A histidine on an exposed loop, next to a lysine and with acidic residues nearby, marked this site on a response regulator receiver domain-containing protein from Dyadobacter. The binder was an antibody Fv.

Target sequence: MKIPPFEVAIVDDNALVRHATRYMLSNNNINIAFEAENGQDCIEKMQQSSQKPDIIVLDMEMPIMTGFQAAVILKKNWPLTKIIAFSGRDDSESIRDILAAGADFFLSKHSEPAAFISLVRSASGLV

Starting Fv: VH: QVQLVQSGGEVKKPGASVKVSCKASGYTFTSYDISWVRQAPGQGLEWMGWINPSSGSTKYAQKVQGRVSMTIDTHTSTANMELRSLRSDDTAVYYCAKNGSKYEWDWGNDGIGVWGQGTTVTVSS VL: DVVMTQSPLSLPVTLGQPASISCRSSQSLLFIENINFLSWFQQRPGQSPRRLIYKGSNRASGVPDRFSGSGSGTDFTLKISRVEAEDVGVYYCMQYYDSPRTFGGGTKVEIK

Predicted structure:
Amino acid sequence: MKIPPFEVAIVDDNALVRHATRYMLSNNNINIAFEAENGQDCIEKMQQSSQKPDIIVLDMEMPIMTGFQAAVILKKNWPLTKIIAFSGRDDSESIRDILAAGADFFLSKHSEPAAFISLVRSASGLV
Amino acid sequence: QVQLVQSGGEVKKPGASVKVSCKASGYTFTSYDISWVRQAPGQGLEWMGWINPSSGSTKYAQKVQGRVSMTIDTHTSTANMELRSLRSDDTAVYYCAKNGSKYEWDWGNDGIGVWGQGTTVTVSS
Amino acid sequence: DVVMTQSPLSLPVTLGQPASISCRSSQSLLFIENINFLSWFQQRPGQSPRRLIYKGSNRASGVPDRFSGSGSGTDFTLKISRVEAEDVGVYYCMQYYDSPRTFGGGTKVEIK
């Protein structure tokens, strides 16, 4: 029995991070819904899209609209889309604040590459 | 000059605990992960875990999970590893090692870089 | 865990001749493009390990250019173009693509 492919959006202001994330997802046969450079860009693409991504990989520290601000809006308006917060801040207080903002999962930017793919696949089983 | 200077060798009995210290100098201590690696006599290298000195986050190898604690003292730029409930097969040289780069989710992860001189822990009954 | 398999286990070499050490991983270590999360270390007798190569092919600072790393994905090679007496020791590969970080079993290089 085949599980239908799911789609992931990449939201990060760093072009190198977006490139690496795109490469990792593509090499693991995970479809990419869109890429966004900040929270406002992400919200606009969500509003324009007829089919929403299953998962958003969301950088928490971005200009214009932060991932914290975006997570609140995303969870309120599109609660079926899961949010993986992707942060360089991985202390316990930062993780608590990230989850309180509405992120469903947390991943440290210090994590090994295999942890990223494992979490995305685990999260896809919950959509 | 990057240096990691470890505490002196120890002889312990089974069931005891050991704490190995690793004092860092020559770089911004909180910016780089510290790994702990051990080497049993005549054997290869075995990774035990790492600690992020900025956040205190740790990851431990499953083989030592539950017996190991890695901690940081940022005031003294010192990493500590404690191994509890020692067994004879914990006899090894224990190394601390600094990651070669700050790890960011970009192209910059260099893995383990500079190593300490090692600390011999002997567990004998 | 990612299994790292080195060969040969023992490598007797003649001074001035090339040496080659193989490392194979049970899964791909390719991060992106030509960057693989694999390092090579040298451990001289009685010393702690010293990094030679990181990211599969990048030579660490202060490492002689007779050392080179190559390969991608699952198959990697460390080459010493002309072996010198100070190259005696045990060489280890290590993957850092997945946790736990794991080492190969080592290759002992010794002079004939």

All structures and effects on binding were computational predictions, not measurements. Numbering runs sequentially along each chain; binder residues are marked VH or VL, and all others belong to the target.

Initially, VH met the loops bearing Asp90 and His110, while VL lay against helical residues around Met24 and Pro113. Each variant was compared with the parent sequence, the best design up to that point.

## Variant 1: VL position 97

With lysine in place of VL Tyr97, the target was predicted to find the Fv a far looser partner. This CDR-L3 tyrosine had packed against Met24, Pro113 and Ala114, forming a backbone hydrogen bond with Ala114. No reliable pose emerged for lysine, whose charge probably suited that nonpolar patch poorly.

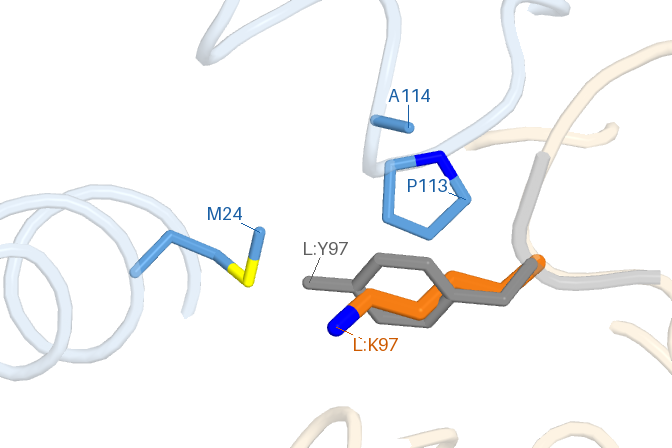
Lysine (orange) in place of VL Tyr97 (gray), overlaid on the parent pose near target Met24, Pro113 and Ala114 (blue). The close-ups each come from a single predicted structure, whose polar contacts are dashed; some don't hold up in repeat predictions, and the text doesn't count them.

## Variant 2: VL position 101

Put simply, glutamate in place of VL Arg101 made the modelled Fv stick much less tightly. The CDR-L3 arginine had only grazed Glu112. The variant could not be placed confidently, but repulsion between the two glutamates was plausible.

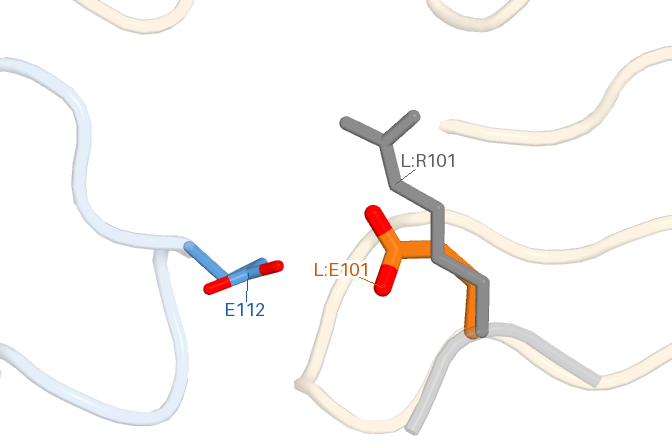
Glutamate in place of VL Arg101, overlaid on the parent pose near Glu112.

## Variant 3: VH position 52 and VL position 32

With tyrosine in place of VH Asn52 and lysine in place of VL Ile32, the target was expected to be bound far worse. The CDR-H2 asparagine had hydrogen-bonded to Asp90 and His110, and the CDR-L1 isoleucine had rested on Ala20 and Tyr23. The pose became uncertain, and either replacement could have been responsible.

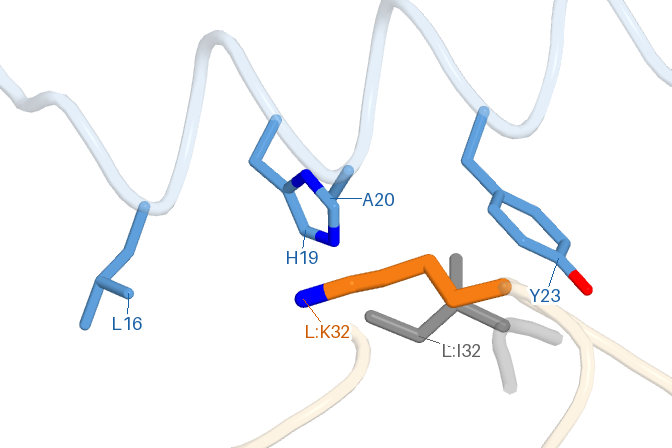
Lysine in place of VL Ile32, overlaid on the parent pose near Leu16, His19, Ala20 and Tyr23.

## Variant 4: VL position 99

Computed binding with glycine in place of VL Ser99 was much worse than the parent's, with no dependable pose. The serine's faint contact with Glu112 hardly explained this; glycine may have loosened CDR-L3.

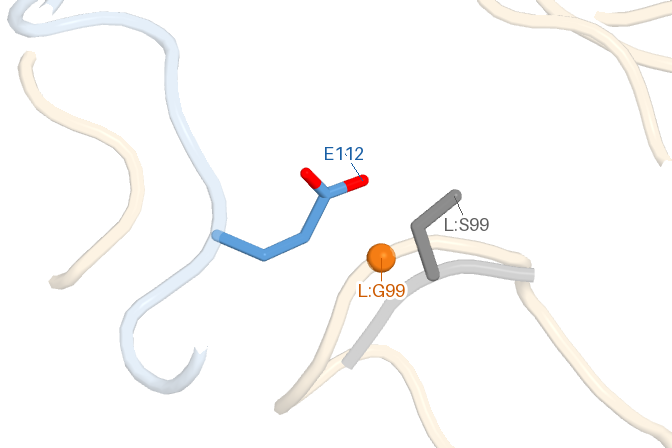
Glycine in place of VL Ser99, overlaid on the parent pose near Glu112.

## Variant 5: VL position 101

Predicted affinity with proline in place of VL Arg101 fell sharply, and the docking was unresolved. Like glutamate, proline removed a positive charge near Glu112, which may have been their shared cost. It also restricts the backbone.

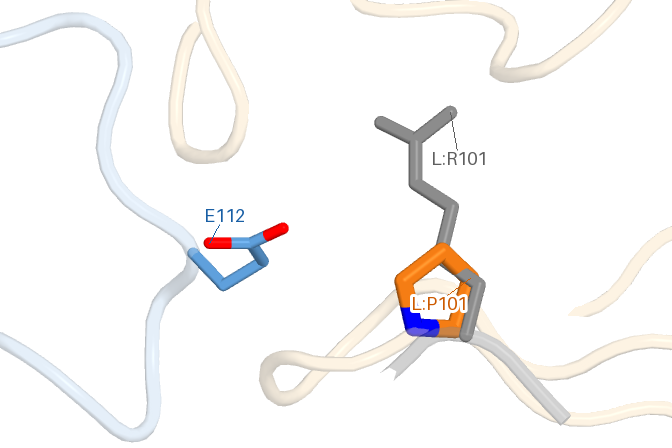
Proline in place of VL Arg101, overlaid on the parent pose near Glu112.

## Variant 6: VL position 96

When asparagine was introduced in place of VL Tyr96, modelled binding was greatly weakened. The tyrosine had merely brushed Glu112 and Pro113, so contacts did not account for the loss of a credible pose. Its ring may have supported the surrounding loops.

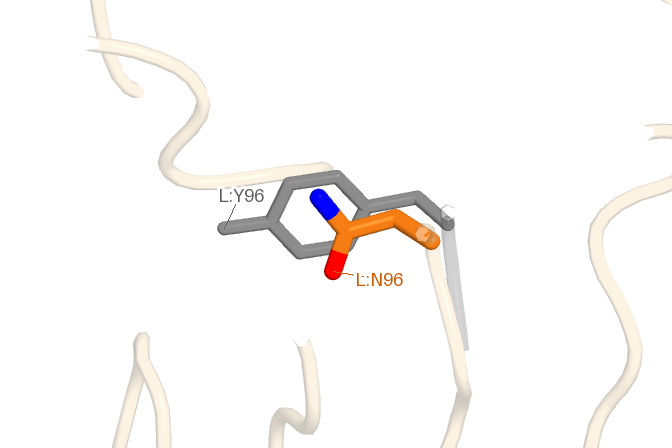
Asparagine in place of VL Tyr96, with no target residue close enough to draw.

## Variant 7: VL position 97

Methionine in place of VL Tyr97 was predicted to give the target a much looser partner. Although nonpolar, it yielded no trustworthy pose, suggesting that Met24, Pro113 and Ala114 preferred a flat ring to a flexible chain.

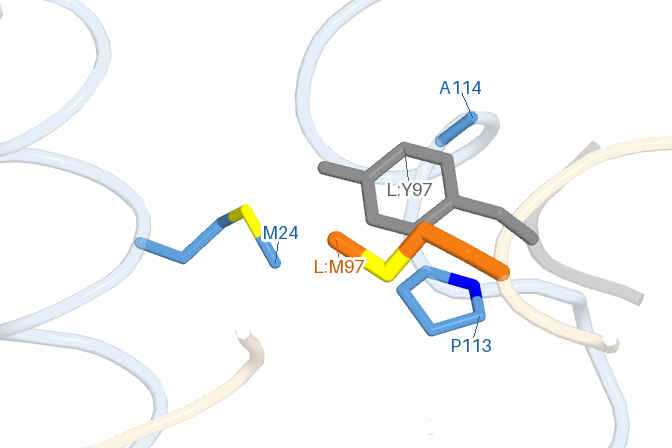
Methionine in place of VL Tyr97, near Met24, Pro113 and Ala114.

## Variant 8: VL position 99

Aspartate in place of VL Ser99 made the Fv stick far less tightly in the prediction, leaving its placement unclear. Repulsion from Glu112 was possible, but uncharged glycine had also fared badly, so serine may have helped shape the loop.

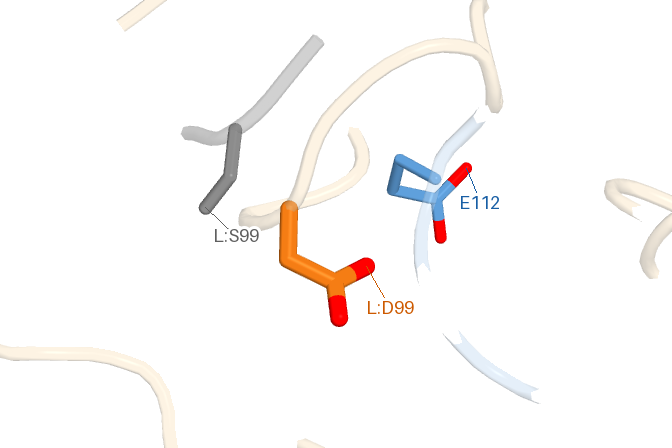
Aspartate in place of VL Ser99, near Glu112.

## Variant 9: VL position 33

With threonine in place of VL Glu33, the target was expected to be bound much worse. This CDR-L1 glutamate had hydrogen-bonded to His19 and made a backbone hydrogen bond with Tyr23. No firm pose remained; short, neutral threonine perhaps could not substitute beside the histidine.

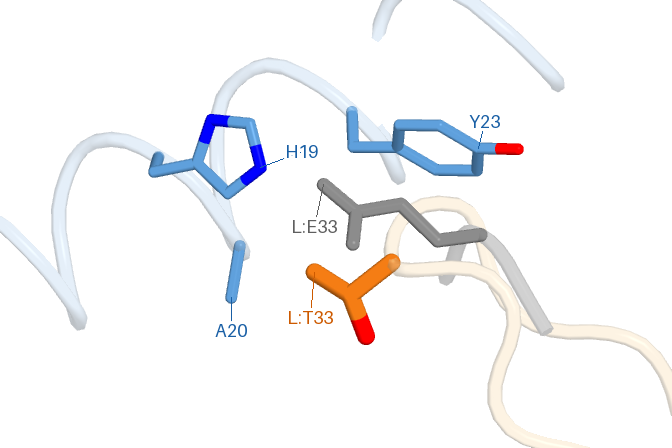
Threonine in place of VL Glu33, overlaid on the parent pose near His19, Ala20 and Tyr23.

## Variant 10: VH positions 55 and 104

Computed binding with aspartate in place of both VH Ser55 and VH Glu104 was far below the parent's. The CDR-H2 serine had hydrogen-bonded to Asp90 and packed against Asp90 and Asp91, whereas the CDR-H3 glutamate had no consistent contact. Crowding acids together might explain the unsettled pose, although neither replacement was tested alone.

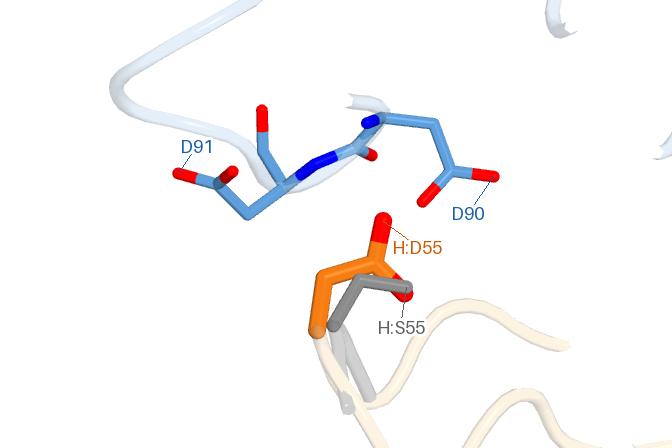
Aspartate in place of VH Ser55, overlaid on the parent pose near Asp90 and Asp91.

## Variant 11: VL position 33

Predicted affinity with tyrosine in place of VL Glu33 dropped steeply, without a convincing pose. Both smaller and larger neutral residues had now fared badly, suggesting a preference for the carboxylate near His19.

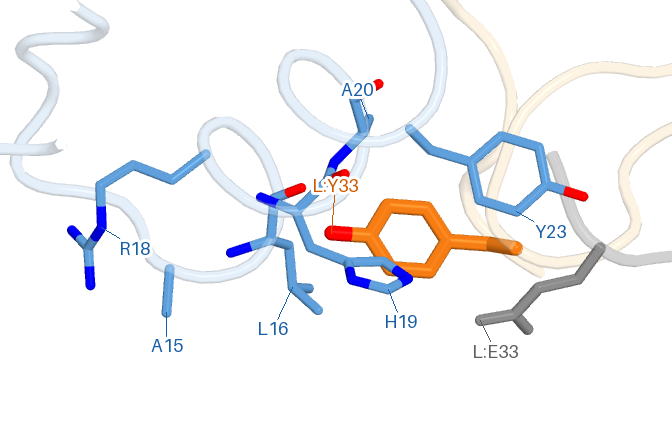
Tyrosine in place of VL Glu33, overlaid on the parent pose near Leu16, His19, Ala20 and Tyr23.

## Variant 12: VH position 57 and VL position 97

When leucine was introduced in place of VH Ser57 and phenylalanine in place of VL Tyr97, modelled binding improved. In CDR-H2, leucine traded the serine's hydrogen bond to the Asp90 backbone for packing on that residue. Phenylalanine kept the tyrosine's packing and backbone hydrogen bond, so the hydroxyl appeared dispensable. Neither replacement could be credited alone, and both entered the parent sequence.

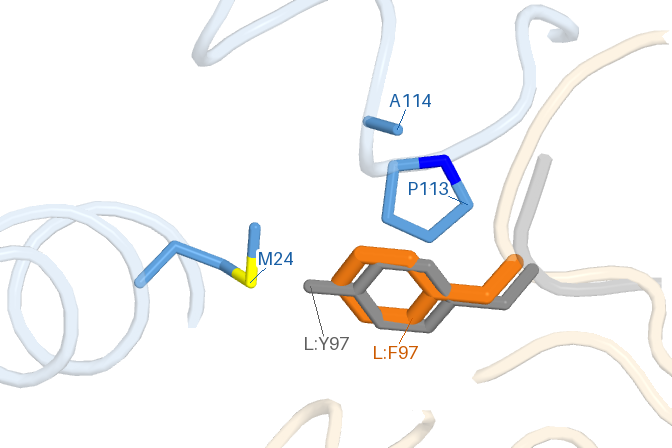
Phenylalanine in place of VL Tyr97, near Met24, Pro113 and Ala114.

## Variant 13: VH position 57

With phenylalanine in place of VH Leu57, the target was predicted to find the Fv a tighter partner. Leucine had packed only on Asp90; the ring also reached Ile95 and Ser108, probably covering more nonpolar surface. Elsewhere, VH Asp33 and VH Asn52 gained packing on His110, and VL Ile32 on His19. This variant became the parent sequence.

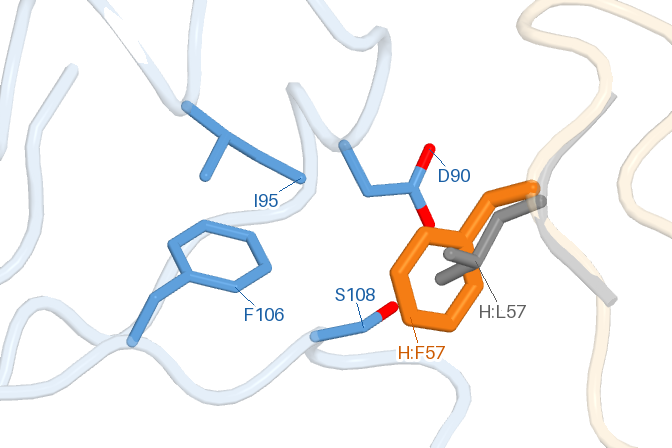
Phenylalanine in place of VH Leu57, near Asp90, Ile95, Phe106 and Ser108.

## Variant 14: VL positions 37 and 101

Leucine in place of VL Phe37, together with threonine in place of VL Arg101, made the modelled Fv stick much less tightly. Leucine preserved the CDR-L1 contact with Pro113. The arginine, however, formed a salt bridge with Glu112 in this parent, and threonine scarcely reached that residue. VH Asp33 and VH Asn52 also lost their packing on His110. Loss of the charge fitted the earlier arginine replacements, but leucine could have contributed.

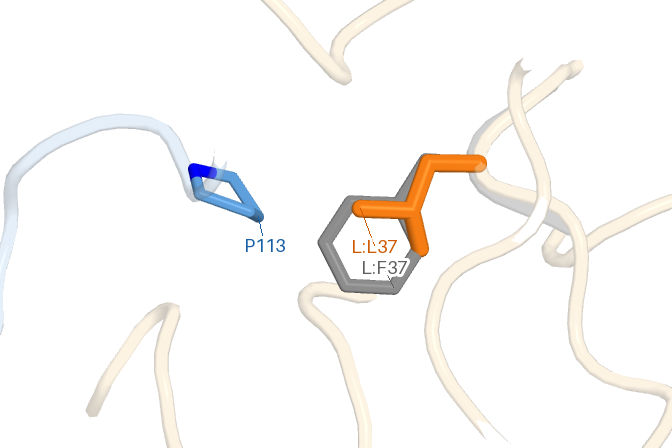
Leucine in place of VL Phe37, near Pro113.

## Variant 15: VL position 97

With glutamate in place of VL Phe97, the target was expected to be bound far worse, and no clear pose was found. As with lysine and methionine, the ring against Met24, Pro113 and Ala114 was gone, and burying a charge there probably added to the cost.

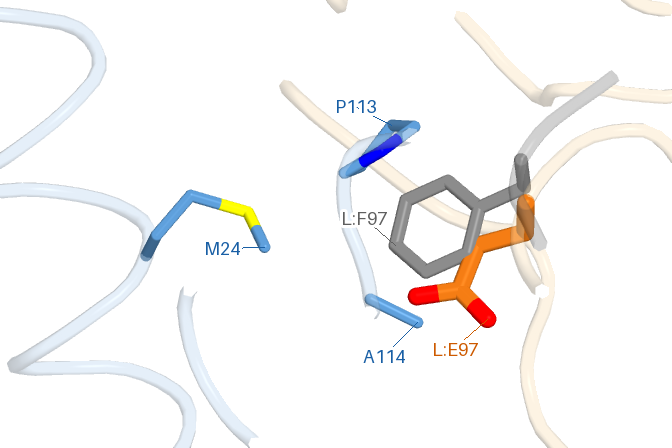
Glutamate in place of VL Phe97, near Met24, Pro113 and Ala114.

## Variant 16: VH position 33

Computed binding with proline in place of VH Asp33 was worse than the parent's. This CDR-H1 aspartate had hydrogen-bonded to His110 and packed against it, whereas proline made only glancing contact. VH Asn52 lost its packing on His110, and VL Ile32 on His19. The carboxylate probably helped seat His110.

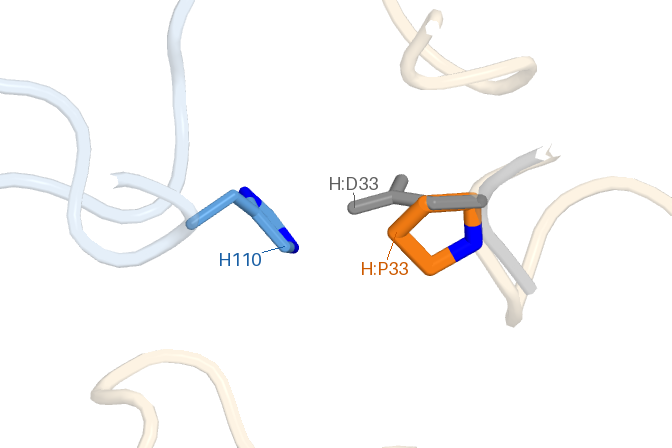
Proline in place of VH Asp33, near His110.

## Variant 17: VH position 33

Predicted affinity with methionine in place of VH Asp33 went down greatly. Methionine packed on His110 but lacked the hydrogen bond, while VH Asn52 lost its packing on His110 and VH Phe57 on Ile95. Nonpolar contact apparently could not replace a compact polar partner.

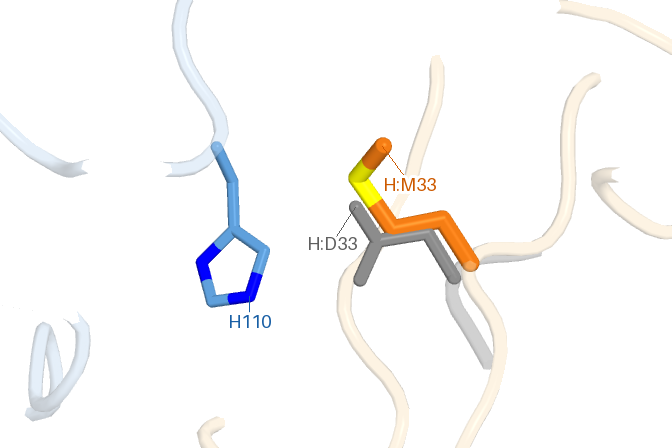
Methionine in place of VH Asp33, near His110.

## The resulting design

Variant 13 was the best overall, carrying phenylalanine in place of both VH Ser57 and VL Tyr97. It was predicted to bind far better than the starting Fv, with moderate confidence in its interface.

Final Fv: VH: QVQLVQSGGEVKKPGASVKVSCKASGYTFTSYDISWVRQAPGQGLEWMGWINPSSGFTKYAQKVQGRVSMTIDTHTSTANMELRSLRSDDTAVYYCAKNGSKYEWDWGNDGIGVWGQGTTVTVSS VL: DVVMTQSPLSLPVTLGQPASISCRSSQSLLFIENINFLSWFQQRPGQSPRRLIYKGSNRASGVPDRFSGSGSGTDFTLKISRVEAEDVGVYYCMQYFDSPRTFGGGTKVEIK

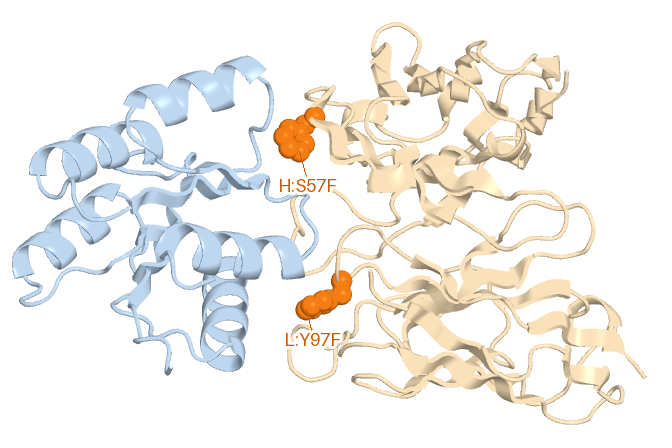
The final complex, with the target pale blue, the Fv pale orange and the side chains that differ from the start as orange spheres.

The predictions favored an aromatic ring at each of two patches: VH Phe57 against Asp90, Ile95 and Ser108, and VL Phe97 against Met24, Pro113 and Ala114. Between them, they favored hydrogen-bonding partners for His110, notably VH Asp33, and a positive charge, VL Arg101, for Glu112. VH Trp50 and VH Tyr103 also packed on His110, and VL Phe31 and VL Ile32 covered the helix around Ala20. VH Asn52 and VH Ser55 supplied small polar partners for Asp90, though they were only replaced in combinations.

The predictions disfavored charged or flexible side chains at VL position 97, nonpolar ones at VH position 33, and removal of VL Arg101. They also favored keeping VL Glu33, although only its backbone hydrogen bond persisted in the final model, and leaving VL Tyr96 and VL Ser99 alone despite their slight contact with the target.